# Mutating an antibody against the LRBA PH domain

The target was the BEACH-type PH domain of human lipopolysaccharide-responsive and beige-like anchor protein (LRBA): NLAGPVSLSTPAQLVAPSVVVKGTLSVTSSELYFEVDEEDPNFKKIDPKILAYTEGLHGKWLFTEIRSIFSRRYLLQNTALEIFMANRVAVMFNFPDPATVKKVVNYLP

The starting binder was an antibody Fv: VH: QVQLVQSGAEVKKPGASVKVSCKASGYTFTSYWMNWVRQATGQGLEWMGWMSPRFGLIGYAQKFQGRVTMTRNTSISTAYMELSSLRSEDTAVYYCARQGSMSNPDTFTALIVWGQGTTVTVSS VL: QSVLTQPPSVSAAPGQKVTISCSGSSSITDDSYVYWYQQLPGTAPKLLIYSNDKRPSGIPDRFSGSKSGTSATLGITGLQTGDEADYYCGTSDFFSSPELVFGGGTKLTVL

Here is the predicted structure of the unmutated complex.
Amino acid sequence: NLAGPVSLSTPAQLVAPSVVVKGTLSVTSSELYFEVDEEDPNFKKIDPKILAYTEGLHGKWLFTEIRSIFSRRYLLQNTALEIFMANRVAVMFNFPDPATVKKVVNYLP
Amino acid sequence: QVQLVQSGAEVKKPGASVKVSCKASGYTFTSYWMNWVRQATGQGLEWMGWMSPRFGLIGYAQKFQGRVTMTRNTSISTAYMELSSLRSEDTAVYYCARQGSMSNPDTFTALIVWGQGTTVTVSS
Amino acid sequence: QSVLTQPPSVSAAPGQKVTISCSGSSSITDDSYVYWYQQLPGTAPKLLIYSNDKRPSGIPDRFSGSKSGTSATLGITGLQTGDEADYYCGTSDFFSSPELVFGGGTKLTVL
């Protein structure tokens, strides 16, 4: 299926309650995408039932679903964003450095 | 072993379209982005665009916007590049090339694995 | 529009050193990664240098890369006749419309 052109892509980690997996975050004019690096050893450890239920931790979010975005510290670094969605779900991403976080925020609503 | 095998040579007339295929093997097709790069005889490399197989994300070079379509069939691990309204200057070798790891900032945008190339000749 | 400029050709004798430049005032920035590709006659390109100065496994250390300001350089020492090829620099910027740009290429002749 066709997605809009990507404005920004960056390596990122998805930070979930019991697992941190690496991947790529991509932002379009209206959507946010996370693609998991399935070669990540932490990804390979995940229960297959959880992966099936969560679509392999890959994600797509419409900007219209985003309610708030907070800068967060991760492992004592100012490199994370926590994003709260309309359905009361939060998702947290960690980025390579604070400069990357600043750039990502410029492309989010 | 990681490998990209492209479809065979094509001869087209001006105004036609061409669709080149690139079959991936030896790795998980949806875990890496795919690029298309062309090279006219005796000329340099020209980036045409990239496509993420999982979500069908795309980014086309401005020069080809409106003429190029990059798609995939994940069930057979195959990427496609279609170029329409062909002109003689589109005569070139067309390569598919896979990017590096989605999570490694040093290699992500590097083109690490290349197909063998597909020669497309556009002549009247 | 982004442009990467390379000399069209360079040459040197076996055993000597050459450098190949790549400059691009708008294409090479602090946020850019510079890559180098080797294309032997009749073959697809091969990644030679990534992330400005790093070598993939299997690339000998006589190939080196650097980036400074708006320029990048590929260095090749101990030239061999098998190094005769076209060399391309390329750049990408993750953070603003991720596009790849290639230089025009440099033909290396080993005399």
């Amino acid at each position: 299926n066709l997605a809009g052109p990507v404005s920004l892509s960056t390596p990122a980690q998805l930070v979930a309650p019991s697992v941190v997996v690496k991947g790529t975050l991509s932002v379009t004019s209206s959507e946010l995408y996370f693609e998991v690096d399935e070669e990540d050893p932490n990804f390979k450890k995940i229960d297959p039932k959880i992966l099936a239920y969560t679509e392999g931790l890959h994600g797509k979010w419409l900007f219209t679903e985003i309610r708030s975005i907070f800068s967060r510290r991760y492992l004592l670094q100012n490199t994370a964003l926590e994003i709260f969605m309309a359905n009361r779900v939060a998702v947290m991403f960690n980025f390579p450095d604070p400069a990357t976080v600043k750039k990502v925020v410029n492309y989010l609503p | 072993q990681v490998q990209l095998v492209q479809s065979g040579a094509e001869v087209k007339k001006p105004g036609a379209s061409v669709k080149v295929s690139c079959k991936a093997s030896g790795y998980t097709f949806t875990s890496y982005w795919m690029n298309w790069v062309r090279q006219a005889t005796g000329q340099g490399l020209e980036w045409m665009g990239w496509m993420s197989p999982r979500f069908g994300l795309i980014g086309y070079a401005q020069k080809f916007q409106g003429r190029v379509t990059m798609t995939r069939n994940t069930s057979i691990s195959t990427a496609y590049m279609e170029l329409s309204s062909l002109r003689s200057e589109d005569t070139a070798v067309y390569y598919c090339a896979r990017q590096g790891s989605m999570s490694n900032p040093d290699t992500f945008t590097a083109l690490i694995v290349w197909g063998q190339g597909t020669t497309v000749t556009v002549s009247s | 529009q982004s442009v990467l400029t390379q000399p069209p050709s360079v040459s040197a004798a076996p055993g000597q050193k050459v450098t190949i430049s790549c400059s691009g005032s708008s294409s090479i920035t602090d946020d850019s990664y510079v890559y180098w590709y080797q294309q032997l006659p009749g073959t697809a390109p091969k990644l030679l240098i990534y992330s400005n100065d790093k070598r993939p496994s299997g690339i000998p250390d006589r190939f080196s890369g650097s980036k400074s300001g708006t320029s990048a350089t590929l260095g090749i020492t101990g030239l061999q006749t098998g190094d005769e090829a076209d060399y391309y620099c390329g750049t990408s910027d993750f953070f603003s419309s991720p596009e790849l740009v290639f230089g025009g290429g440099t033909k290396l002749t080993v005399l």

Numbering runs sequentially along each chain. Antibody residues are labelled heavy or light, and all others belong to the target. Every structure and outcome here was computed by a prediction model, not measured, and real binding may differ.

The heavy chain lay across target strands bearing T24, Y33 and E35, reaching H58 and an acidic loop containing D37, E38 and E39. The light chain met P11 and a helix carrying T100 and K103.

## Trial 1: heavy S101R, light S96L

Heavy S101 hydrogen-bonded to D37, while light S96 grazed S7. Predicted affinity increased, and both mutations were kept.

The arginine formed a salt bridge with D37 and rested against E39, and the leucine packed against K103. A positive charge plausibly suited the acidic loop, but either mutation could have supplied the gain.

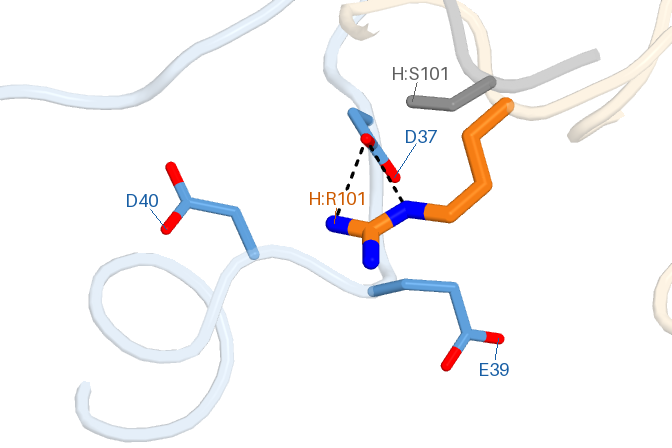
Heavy S101R with target D37, E39 and D40, showing the old side chain in gray, the new in orange and target residues in blue. Dashes in these pictures mark polar contacts in a single prediction; only those that persist from model to model count as bonds in the text.

## Trial 2: heavy R101S, light F95N

Heavy R101 paired with D37, and light F95 leaned on T100 and K103. This variant ranked about level with the best design so far and was set aside.

Serine still hydrogen-bonded to D37, while asparagine traded the helix for a backbone hydrogen bond with T10. These polar contacts may have offset the losses.

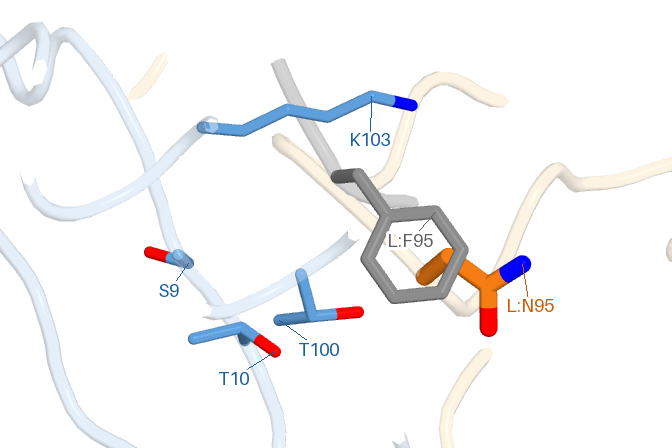
Light F95N with target S9, T10, T100 and K103.

## Trial 3: heavy T28H, R54Y and F55H, light F94L

Heavy T28 brushed E38, heavy R54 engaged E38 and H58, heavy F55 covered Y33, E35, H58 and G59, and light F94 touched P11. The ranking hardly moved, so none was kept.

Heavy H28 reached E38 and E39, and light L94 retained P11. Heavy Y54 gave up the E38 salt bridge and heavy H55 left H58 and G59, so gains and losses perhaps cancelled.

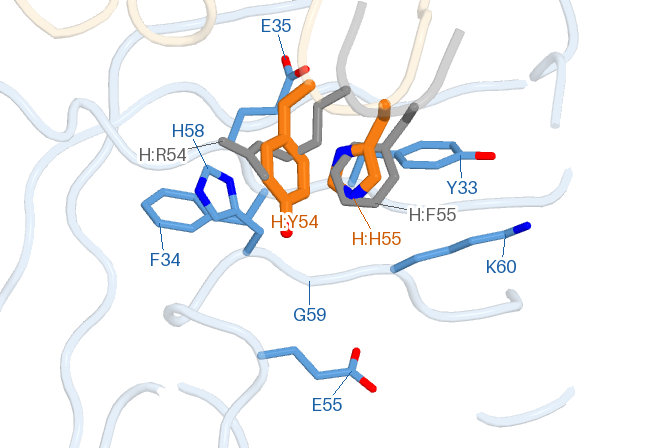
Heavy F55H and R54Y with target residues including Y33, E35 and H58.

## Trial 4: heavy R54Y, light F95I

Heavy R54 made a salt bridge to E38 and a hydrogen bond to H58; light F95 lay against T100 and K103. The pair scored slightly above the best design so far and was carried forward.

Tyrosine packed against E35 and H58. Isoleucine held the helix, added L8 and paired its backbone with that of S9. Its compact, branched shape may have fitted better between strand and helix, though its effect was not isolated.

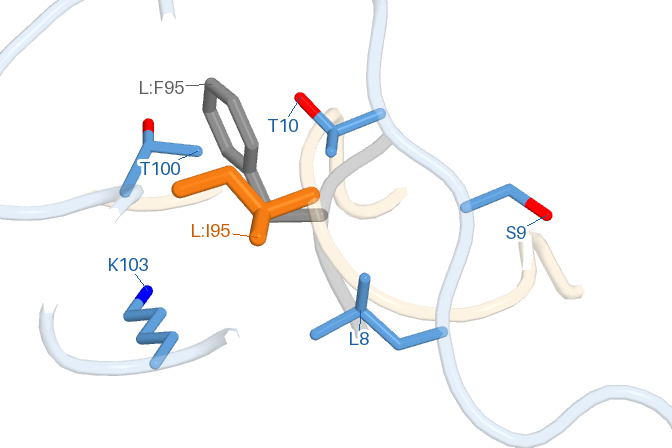
Light F95I with target L8, S9, T10, T100 and K103.

## Trial 5: heavy R101S, light I95L

Heavy R101 contacted D37 and E39, while light I95 spanned L8, S9 and the helix. Predicted affinity held roughly steady, and neither mutation was adopted.

Serine again hydrogen-bonded to D37, suggesting that the salt bridge was dispensable. Leucine touched K103 and made a backbone hydrogen bond to Y107.

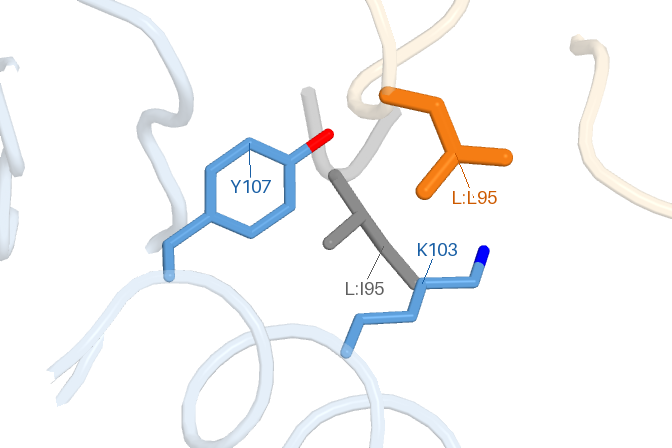
Light I95L with target K103 and Y107, the old binder overlaid on the new pose.

## Trial 6: heavy Y32R, light S97A

Heavy Y32 hydrogen-bonded to E39, and light S97 to the backbones of V6 and S7. With no real change in rank, both mutations were dropped.

Arginine formed a salt bridge with E39, but heavy T28 lost that residue, possibly an even trade. Alanine preserved the backbone pairing with S7.

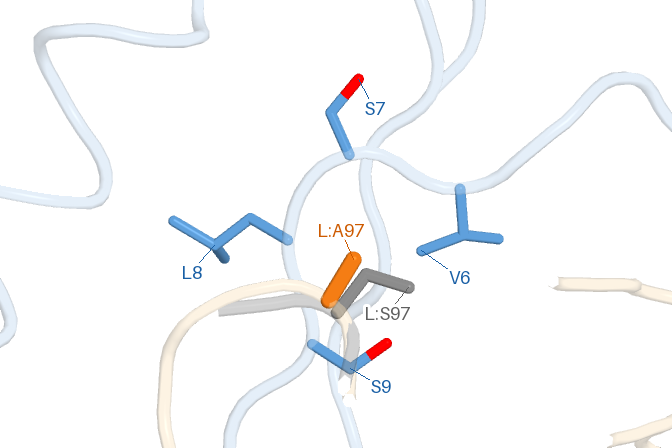
Light S97A with target V6, S7, L8 and S9.

## Trial 7: heavy Y54N, light I95N

Heavy Y54 rested on E35 and H58, and light I95 on L8, T100 and K103. The double asparagine variant ranked lower and was discarded.

Heavy N54 retained only E35, while light N95 shifted to T10 and P11. Lost packing may explain the drop, but light N95 had been tolerated in trial 2, so the cost could lie with heavy N54 or the combination.

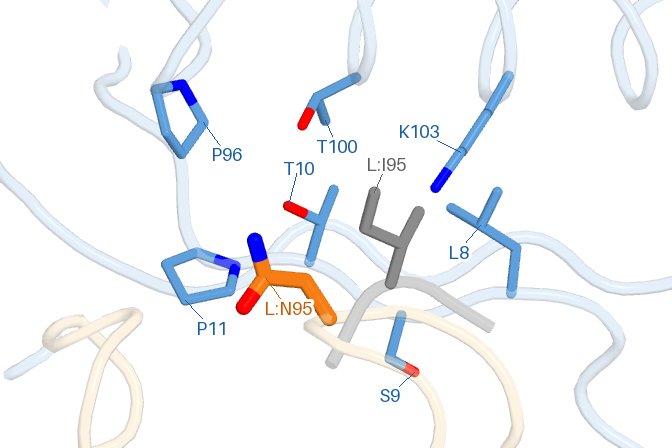
Light I95N with target residues including L8, T10, P11, T100 and K103.

## Trial 8: heavy I58T, light S97A

Heavy I58 only skimmed V6, while light S97 bonded to V6 and S7. The result was a near tie, and the best design so far stood.

Threonine made only glancing contacts. Alanine again held S7 through its backbone, suggesting that the serine hydroxyl mattered little.

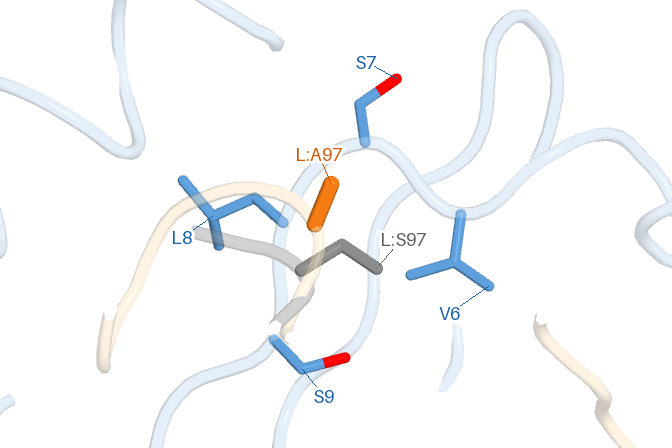
Light S97A beside target V6 through S9.

## Trial 9: heavy Y32R and I58T

Heavy Y32 sat against E39, and heavy I58 was marginally in touch with V6. Mutating them left predicted affinity essentially unchanged, and neither mutation was retained.

Arginine paired with E39, and threonine's backbone bonded to that of V6. Heavy T28 again lost E39, which may have cancelled any benefit.

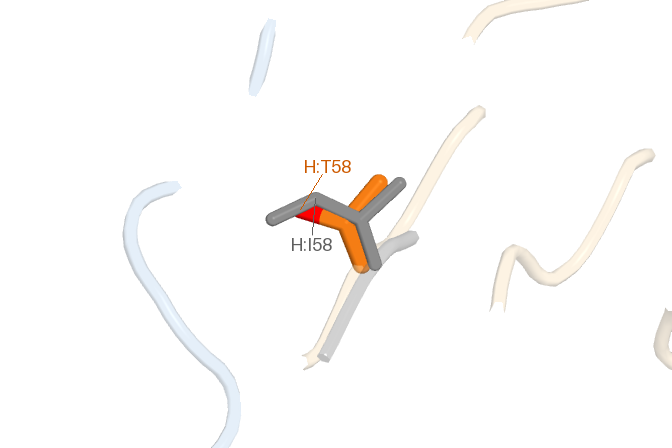
Heavy I58T, with no target residue near enough to draw.

## Trial 10: heavy Y54R, light F94L

Heavy Y54 packed against E35 and H58, while light F94 grazed S9. Predicted affinity probably decreased, and the pair was left behind.

Arginine recovered its bonds to E38 and H58, and leucine brushed P11. Heavy T28 loosened its hold on E39, but that also happened in neutral trials, so the contacts gave no clear explanation.

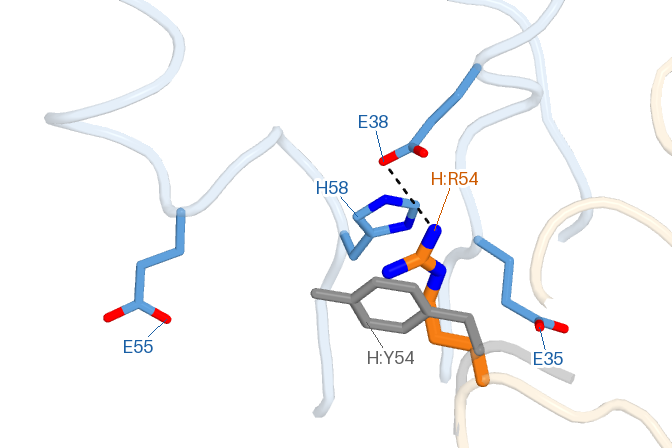
Heavy Y54R with target E35, E38, E55 and H58.

## Trial 11: heavy T30K and M102F

Heavy T30 hydrogen-bonded to E38; heavy M102 lay over T24, E35 and D37. The variant scored about the same as the best design so far and was not kept.

Lysine found no lasting partner. Phenylalanine preserved a backbone hydrogen bond to T24 and spread onto G23 and V36, perhaps compensating for the lost E38 bond.

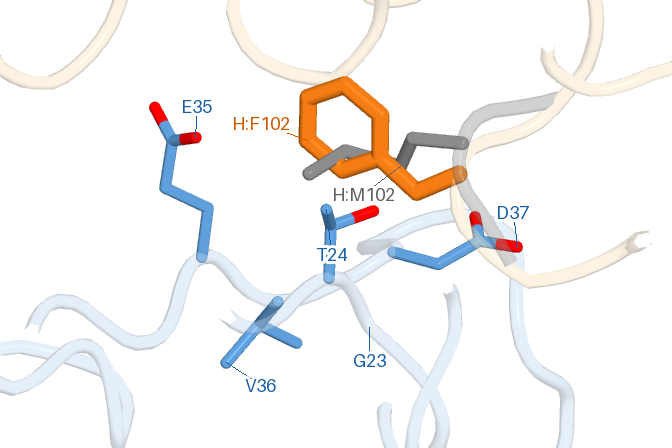
Heavy M102F with target G23, T24, E35, V36 and D37.

## Trial 12: heavy Y54R, light L96S

Heavy Y54 touched E35 and H58, and light L96 now rested on Y107. No clear shift in rank followed, so both original residues stayed.

Arginine regained E38 as heavy T28 lost E39. Serine hydrogen-bonded to Y107, which apparently accepted either a polar or a hydrophobic neighbor.

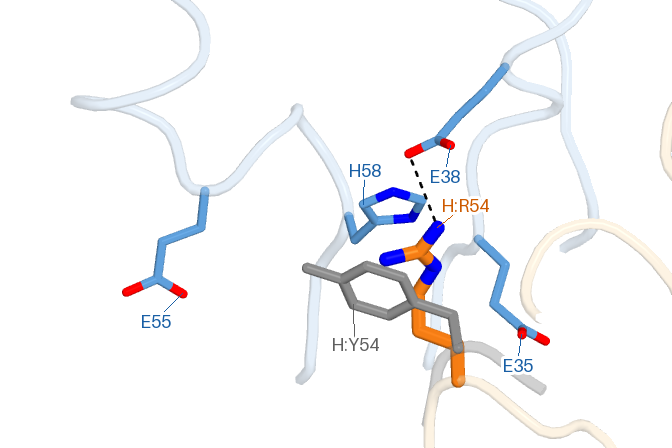
Heavy Y54R beside target E35, E38, E55 and H58.

## Trial 13: heavy Y54K, L57S, M102H and S103D

Heavy Y54 met E35 and H58, heavy L57 met V6 and Y33, heavy M102 covered T24, E35 and D37, and heavy S103 hydrogen-bonded to D37. This design ranked far lower and was rejected.

It could not be placed reliably on the target, leaving its contacts unknown. Repulsion between heavy D103 and target D37 was one plausible cause, and lost hydrophobic packing another.

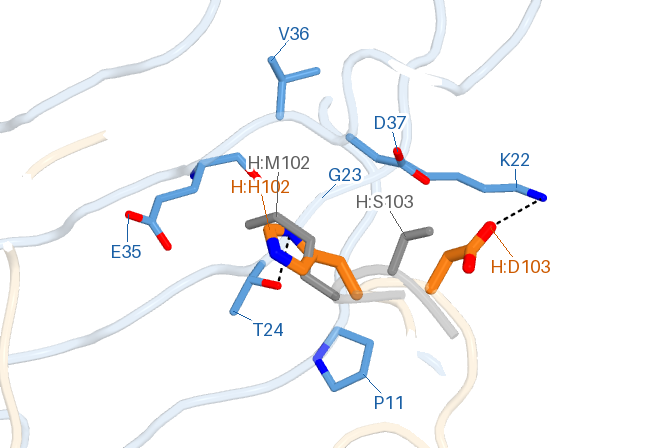
Heavy M102H and S103D with target residues including K22, T24, E35 and D37.

## Trial 14: heavy I58T and T109R, light N52D and S97A

Heavy I58 skimmed V6, and light S97 bonded to V6 and S7; heavy T109 and light N52 had no stable target contacts. Together, the mutations scored slightly above the best design so far, and all were kept.

Heavy R109 hydrogen-bonded to the S9 backbone, light A97 held S7, heavy T58 remained peripheral and light D52 stayed unengaged. Heavy I58T with light S97A had been neutral in trial 8, making the arginine's bond a plausible contributor, though light N52D could have acted indirectly.

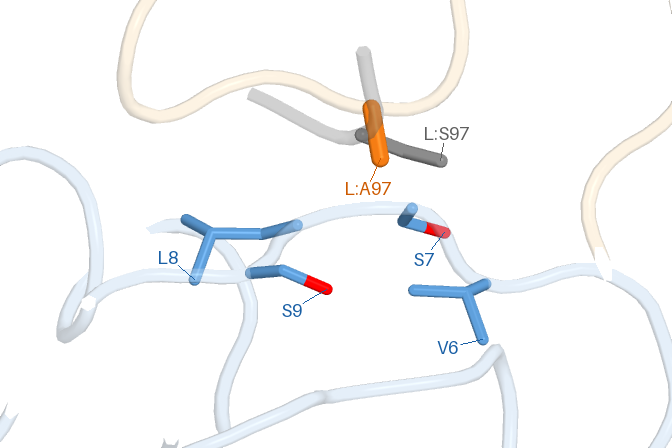
Light S97A alongside target V6, S7, L8 and S9.

## Trial 15: heavy Y54R and T58I

Heavy Y54 leaned on H58, and heavy T58 brushed V6. Reverting both made little difference to predicted affinity, and the reversions were dropped.

Arginine bonded to E38 and H58, and isoleucine engaged P5 and V6. Heavy T28's loss of E39 may have balanced these gains.

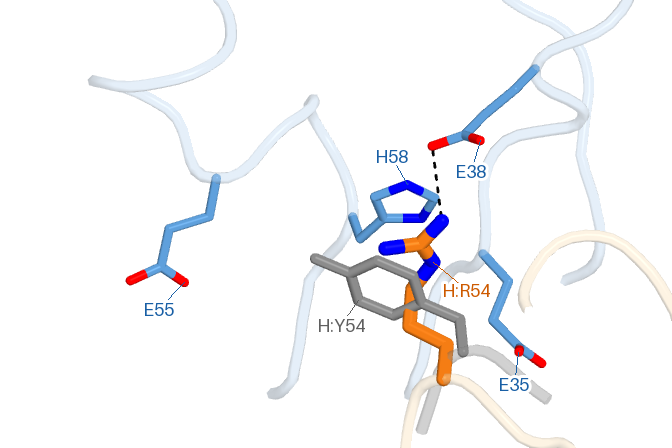
Heavy Y54R shown with target E35, E38, E55 and H58.

## Trial 16: heavy L57W, M102Y and R109Y, light L96Y

Heavy L57 touched Y33, heavy M102 covered T24 and E35 through D37, heavy R109 bonded to S9, and light L96 met Y107. The variant scored far below the best design so far and was discarded.

No trustworthy binding arrangement emerged. The added aromatic bulk may have crowded the interface, but no single mutation could be blamed.

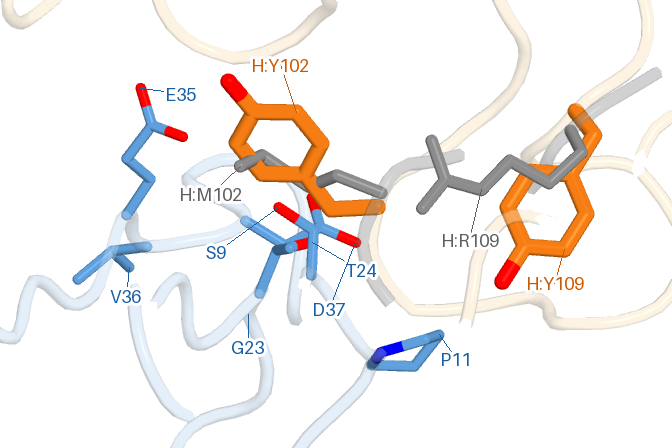
Heavy M102Y and R109Y with target residues including S9, T24, E35 and D37.

## The final design

The overall best came from trial 14: VH: QVQLVQSGAEVKKPGASVKVSCKASGYTFTSYWMNWVRQATGQGLEWMGWMSPYFGLTGYAQKFQGRVTMTRNTSISTAYMELSSLRSEDTAVYYCARQGRMSNPDTFRALIVWGQGTTVTVSS VL: QSVLTQPPSVSAAPGQKVTISCSGSSSITDDSYVYWYQQLPGTAPKLLIYSDDKRPSGIPDRFSGSKSGTSATLGITGLQTGDEADYYCGTSDFILAPELVFGGGTKLTVL

It carried heavy R54Y, I58T, S101R and T109R with light N52D, F95I, S96L and S97A. It ranked far higher than the start, with a confidently predicted interface.

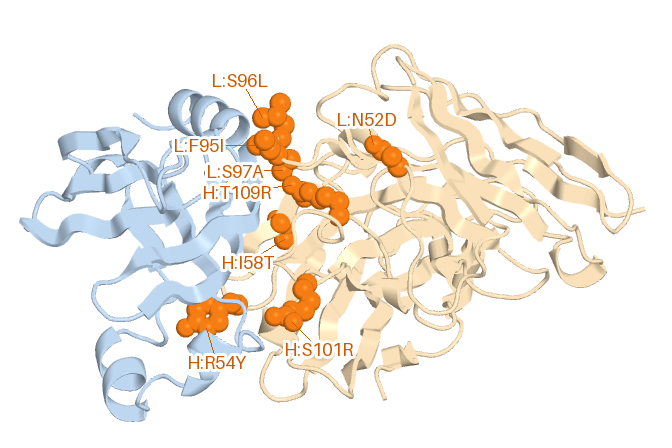
The final complex, with the target pale blue, the binder pale orange and side chains that differ from the start as orange spheres.

## What this target wants

The predictions favored hydrophobic coverage of the target strands: heavy W33 and F108 on T24, heavy F55 and L57 on Y33, and methionine or phenylalanine at heavy 102. The acidic loop suited hydrogen-bond donors, with heavy T28 and Y32 at E39, and heavy S103 plus arginine or serine at heavy 101 facing D37. Heavy 54 did best with tyrosine or arginine, both large enough to reach H58.

Along S7 to S9, the favored design bonded to the target backbone through light A97, light I95 and heavy R109. Light I95 and L96 packed against the helix, where light D31 paired with K103.

The predictions disfavored asparagine at both heavy 54 and light 95, polar replacements of the central hydrophobic residues combined with an acid beside D37, and several large aromatics added at once. Because mutations always came in groups, these warnings apply most firmly to the combinations.